Shaping a minibinder against ribosomal protein bL21

An exposed beta sheet poses an awkward chemical problem: a binder must cover greasy side chains on an open surface while accommodating the charges and backbone groups around them. Here the sheet belongs to large ribosomal subunit protein bL21 from Ruthia magnifica subsp. Calyptogena magnifica. All structures and outcomes below are model predictions, and none comes from an experiment.

Target sequence: MYAVIKTGGQQFRVEQGTTLKIEKLEIESGKKVTFKEVLMVADGDNVRVGTPFVPKVTVEAKIISQGKEKKVHILKFRRRKHSMKQQGHRQLFTEIEIVKIKA

Starting binder, 78 residues: GNHVFHAKTAEEFPIELVRFLTAALESGEYDEEYIKSYLEDLLEAAEKKVSKRDVRVVRRVALQVWKILEKKIKKQNQ

The binder rests its first and third helices against strands carrying target V4, L39, M40, V47 and V49. Around these lie target Q11 and R13, and loop residues D45 and T51. Residues belong to the binder unless labelled as the target's. Each step mutates the reference, the best design so far, which is initially the starting binder.

Step 1. R19K, L21I and L25Y alter helix 1. R19 hydrogen-bonds to target Q11, L21 grazes target V49 and G50, and L25 packs against target T51. The variant ranks far worse and is dropped. The model cannot place it reliably, so its contacts are unknown. Tyrosine may be too bulky beside the target loop, though any of the mutations could be responsible.

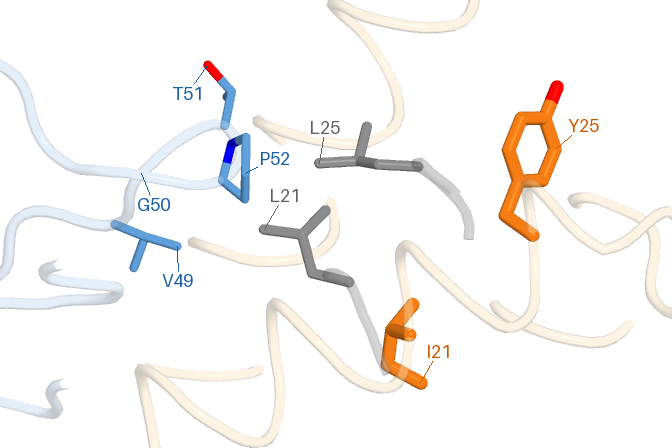
L25Y and L21I near target V49, G50, T51 and P52, with old side chains gray, new ones orange and target residues blue. Only one of the repeated predictions is pictured each time, with dashes for its possible hydrogen bonds; the discussion ignores those that don't recur across predictions.

Step 2. R56G, V57I and V61I fall in helix 3. R56 forms a salt bridge with target D45, V57 lies lightly against the same region, and V61 packs on target M40 and V47. Predicted affinity decreases sharply, and the reference stays. No dependable binding mode emerges. Glycine removes a charge pair and favors helices poorly, while the isoleucines may crowd the sheet.

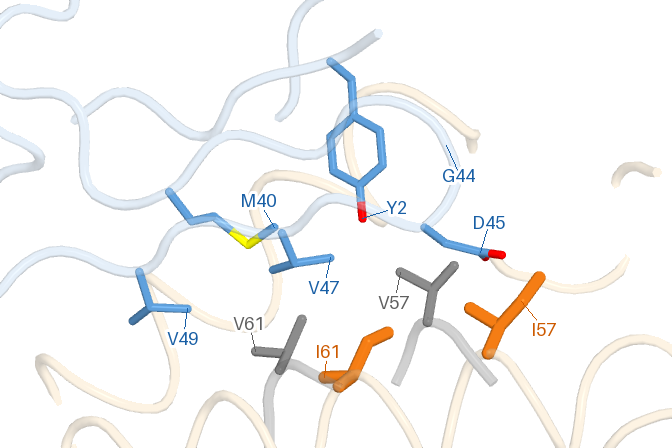
V61I and V57I beside target M40, D45 and V47.

Step 3. E11V and I68R replace a glutamate lying against target R13 and an isoleucine resting on target T51. This is a much poorer predicted binder, and it is discarded. Its placement is uncertain, but plausibly it suffers from losing an acid beside arginine, or from gaining a charge at a packing position.

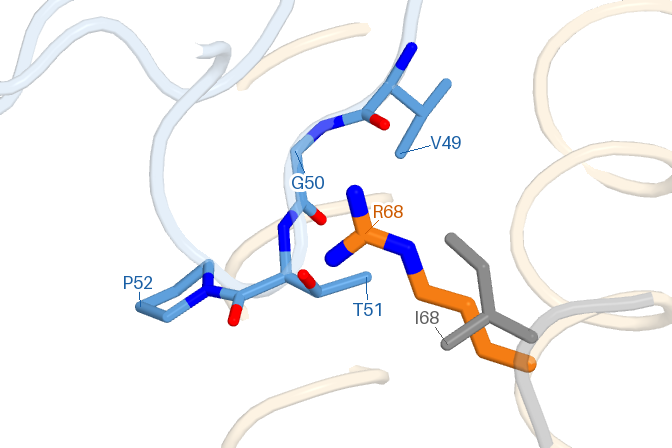
I68R near target V49, G50, T51 and P52.

Step 4. L21F, E26V and R60P come together. L21 skims target V49 and G50, E26 just reaches target K6, and R60 lies across target D45 and V47. The design ranks far worse and is set aside, with no trustworthy complex to inspect. Proline is a natural suspect, since it lacks the backbone NH that helix 3 needs for regular hydrogen bonding.

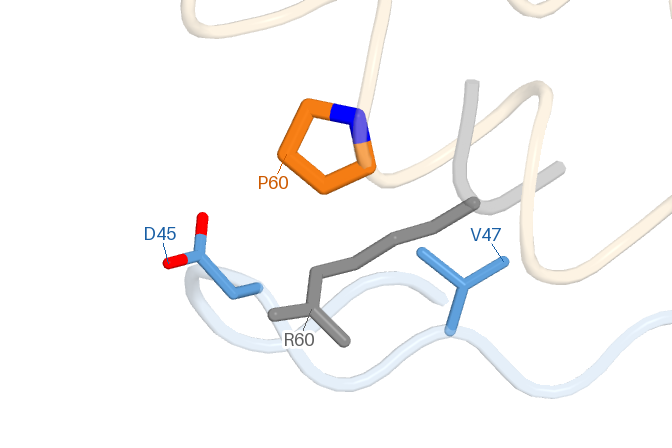
R60P beside target D45 and V47.

Step 5. E11I and R56K change the partners of target R13 and D45, respectively. Predicted affinity falls steeply, so neither is kept. The model finds no convincing arrangement. Lysine preserves the positive charge, which suggests the lost acid matters more, although lysine may also miss arginine's geometry.

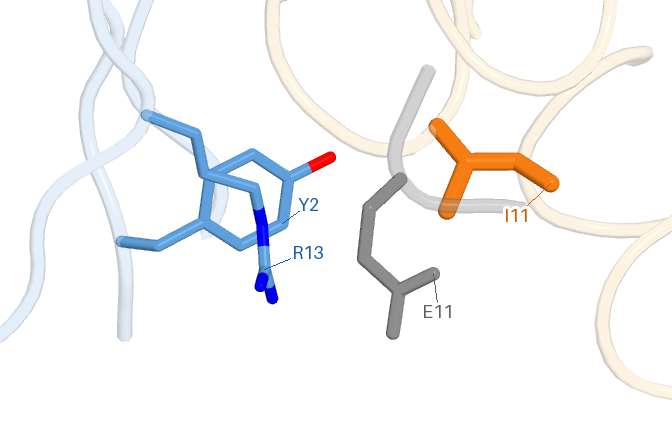
E11I next to target Y2 and R13.

Step 6. E11Y and L25H put rings where glutamate meets target R13 and leucine meets target T51. The result is a far poorer predicted binder, leaving the reference unchanged. Its contacts cannot be read with confidence. Tyrosine gives up the negative charge, and flat, polar histidine may substitute badly for leucine.

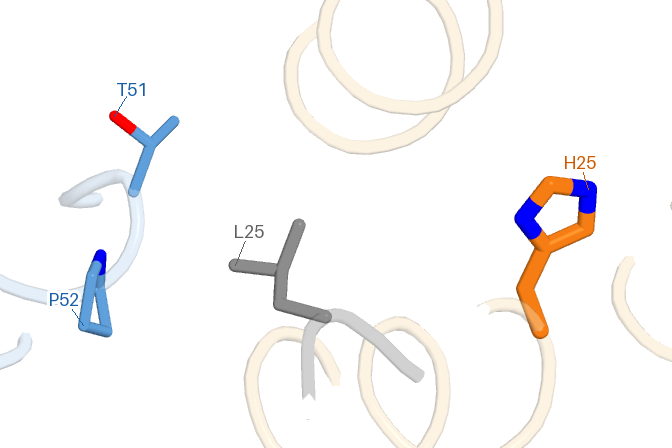
L25H next to target T51 and P52.

Step 7. E11Q neutralizes the acid beside target R13. Q64M replaces a glutamine that packs on target V47 and V49 and hydrogen-bonds to their backbone. The pair ranks far worse and is rejected. No reliable complex is predicted. Both mutations roughly preserve size, so altered polarity is a plausible cause.

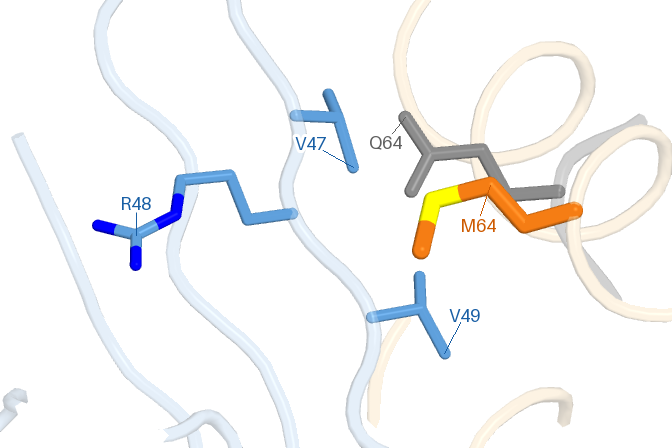
Q64M alongside target V47, R48 and V49.

Step 8. K8E, R19V and S27A are tried. K8, in a loop, and S27, in helix 1, have no lasting target contact, while R19 packs on and hydrogen-bonds to target Q11. Predicted affinity increases, and all three mutations enter the reference. V19 still packs on target Q11 without the hydrogen bond, and T22 gains contact with target P52. E8 and A27 stay off the interface. That hydrogen bond appears dispensable, and alanine may steady the helix, but the contributions cannot be separated.

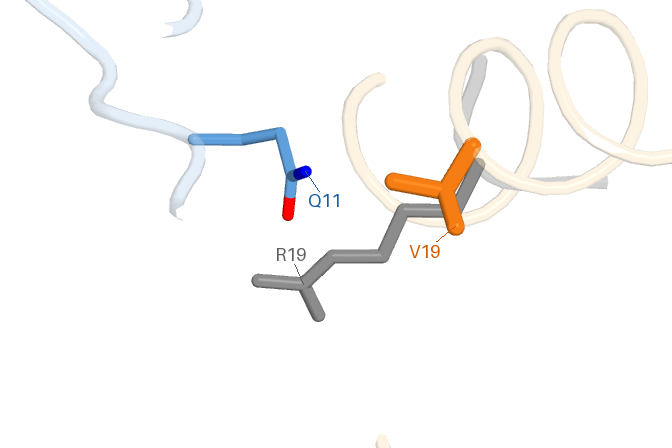
R19V beside target Q11.

Step 9. V61L enlarges the valine on target M40 and V47, and Q64E charges the glutamine bonded to the backbone of target V47 and V49. The variant ranks far worse and goes no further. Its position on the target is unresolved. A carboxylate cannot donate hydrogen bonds to backbone carbonyls, and leucine may fit poorly where valine sat.

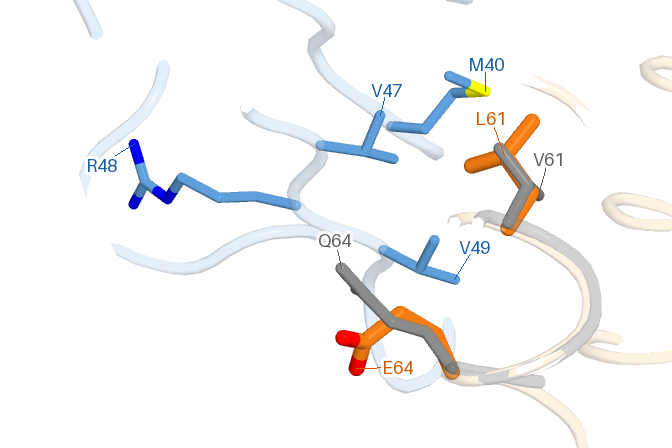
Q64E and V61L near target M40, V47, R48 and V49.

Step 10. A24M, L63R and K72E change positions that make no sustained contact with the target. Predicted affinity decreases, and the reference holds. The new residues also stay clear of the target, so contacts do not explain the loss. An effect on the binder's own fold or charge is possible.

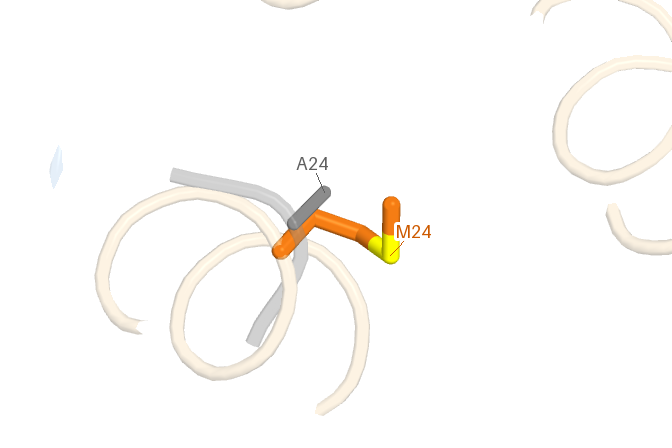
A24M, with no target residue close enough to be drawn.

Step 11. L25Q, R56V and V57Y replace the leucine now packing on target T51 and P52, the arginine paired with target D45, and a valine in light contact nearby. This much poorer predicted binder is abandoned. The model cannot settle on a placement. Losing both nonpolar packing and a salt bridge could explain that, as could the added bulk of tyrosine.

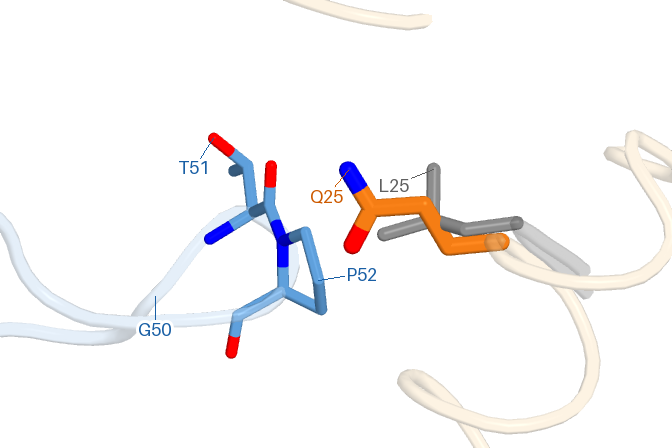
L25Q near target G50, T51 and P52.

Step 12. A10K and E33A change residues without steady target contacts, in helices 1 and 2. Q64N shortens the glutamine that grips target V47 and V49. The design ranks better and becomes the reference. None of the new side chains holds a steady contact, so the backbone hydrogen bonding at position 64 is lost. Elsewhere, E11 trades packing on target R13 for a salt bridge, and E11 and I15 both reach target Y2. P14 leaves target M40, and V19 leaves target Q11. The binder seems to reseat itself, perhaps helped by a smaller residue at 64. The earlier failures there therefore need not reflect lost hydrogen bonds.

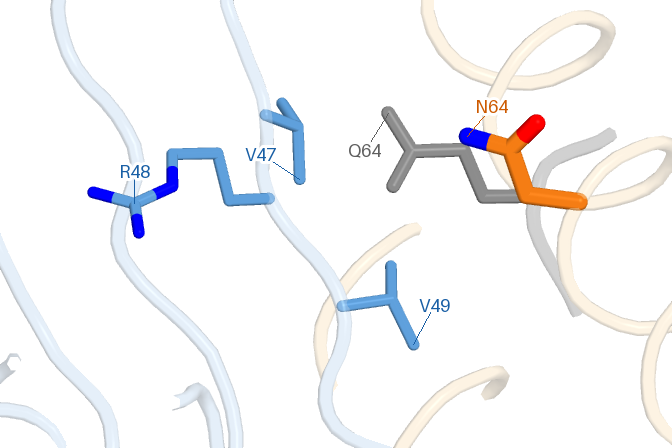
Q64N alongside target V47, R48 and V49.

Step 13. V18T, L25P and V61D affect three nonpolar contacts: V18 on target L39, M40 and V49, L25 on target T51 and P52, and V61 on target V47. Predicted affinity drops heavily, and the mutations are not retained. No credible complex results. Burying a hydroxyl and a charge against greasy residues is probably costly, and proline may distort helix 1.

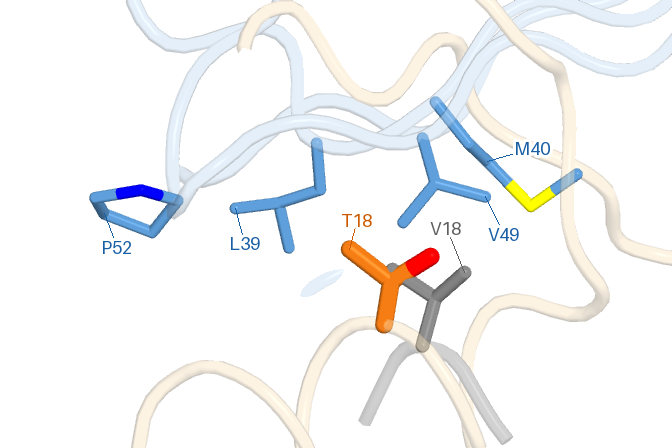
V18T facing target L39, M40, V49 and P52.

Step 14. P14I and L21N alter helix 1, where P14 only brushes target Y2 and M40, and L21 is at the fringe of target V49 and G50. This is a better predicted binder, and it takes over as the reference. I14 packs on target V47, and N21 hydrogen-bonds to the backbone of target G50. K10 gains a salt bridge with target D45 and I68 reaches target V49, while I15 loses target V4 and V18 loses target V49. Both mutations seem to turn marginal contacts into useful ones, though neither is tested alone.

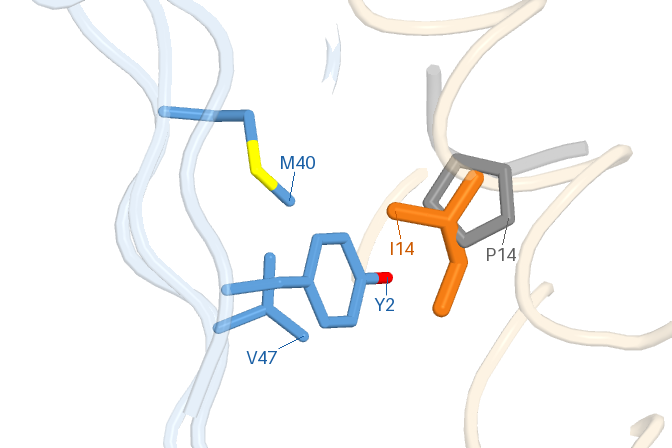
P14I near target Y2, M40 and V47.

Step 15. E11A, I15P and N21T are combined. E11 and I15 both pack on target Y2 and R13, E11 also forms the salt bridge with that arginine, and N21 bonds to target G50. The variant ranks far worse, so the reference remains. A11 makes only glancing contact, P15 shifts to target V4, and T21 has no stable partner. I14 picks up target M40 and V18 regains target V49, but this packing apparently cannot offset the lost interactions and a proline in the helix.

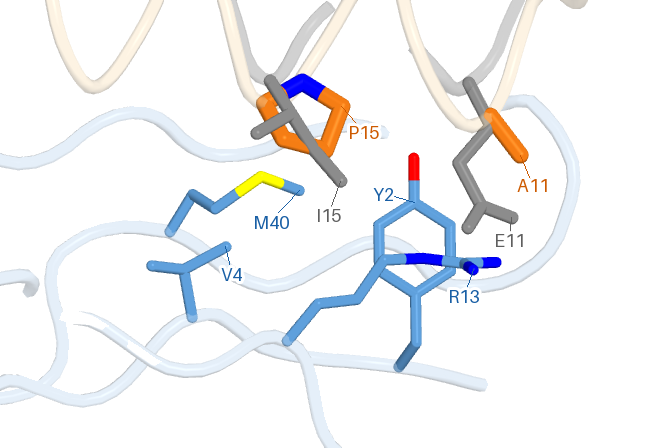
I15P and E11A near target Y2, V4, R13 and M40.

Step 16. K10I, V18E and E26D change the lysine paired with target D45, the valine on target L39 and M40, and a glutamate now salt-bridged to target K6. Predicted affinity decreases greatly, and all three are discarded. The binding geometry is uncertain. A charge against the hydrophobic patch is a likely cause, alongside one charge pair removed and another possibly put out of reach.

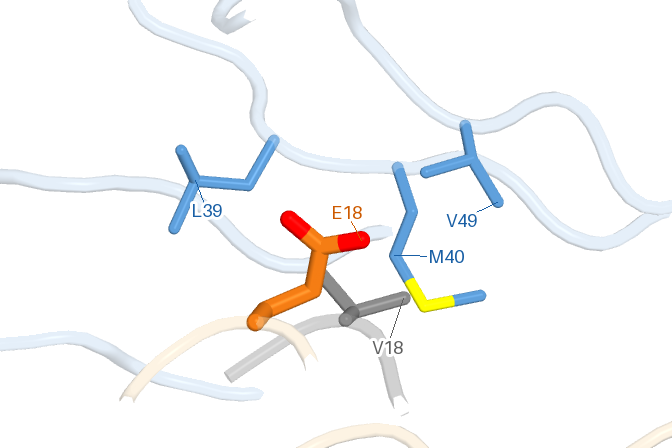
V18E facing target L39, M40 and V49.

Step 17. I15Y and V65P replace the isoleucine on target Y2 and R13 and a valine at the edge of target V49. The design is a far poorer predicted binder and is not adopted. The model offers no secure placement. Proline may kink helix 3, or tyrosine may overfill the space at 15.

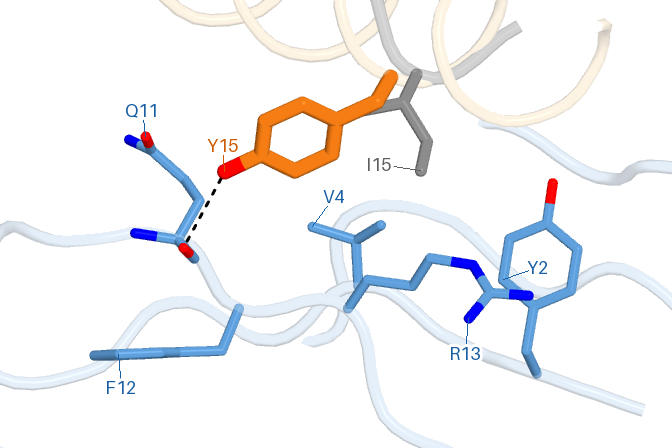
I15Y near target Y2, V4, Q11, F12 and R13.

Step 18. E11L and V18Y replace the glutamate bridging to target R13 and the valine packed on target L39 and M40. The variant ranks far worse, and the reference stands. Its contacts are undetermined. Leucine cannot form the salt bridge, and a large ring at 18 could push the helix off the sheet.

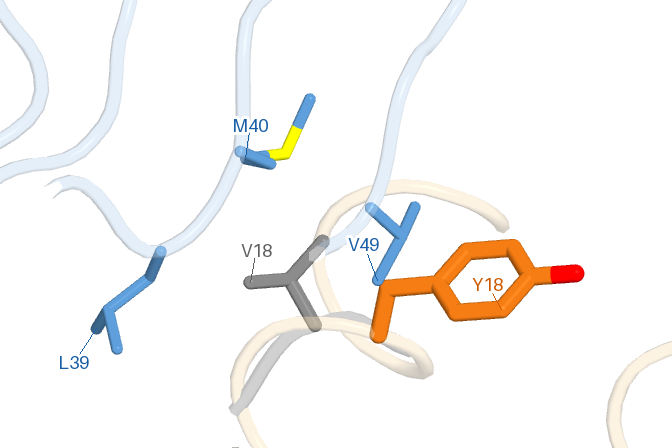
V18Y facing target L39, M40 and V49.

The best design overall comes from step 14 and carries K8E, A10K, P14I, R19V, L21N, S27A, E33A and Q64N. It ranks far better than the start, and its interface is predicted with confidence.

Final binder: GNHVFHAETKEEFIIELVVFNTAALEAGEYDEAYIKSYLEDLLEAAEKKVSKRDVRVVRRVALNVWKILEKKIKKQNQ

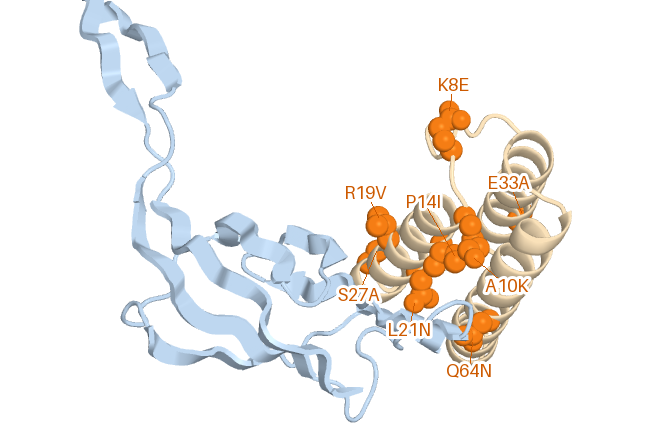
The final complex, with the target pale blue, the binder pale orange and side chains that differ from the start as orange spheres.

For this target, the predictions favor modest aliphatic side chains across the sheet: V18 on target L39 and M40, I14 and V61 on target V47, and I15 on target Y2 and R13. L25 and I68 extend this packing to the loop around target T51, while T22 meets target L39 and V57 lies against target D45.

Around that core, they favor complementary charges: E11 for target R13, K10 for target D45 and E26 for target K6. Every variant that replaces E11 ranks far worse, though each carries other mutations too. Polar side chains also suit the exposed loop backbone, with N21 bonding to target G50 and R60 to target D45. The starting hydrogen bonds from positions 19 and 64 can be given up.

The predictions disfavor new prolines in the contacting helices, large rings or polar groups at 18 and 25, and larger or charged residues at 61. Because mutations always come in groups, these preferences are inferences from recurring patterns and from the modelled contacts.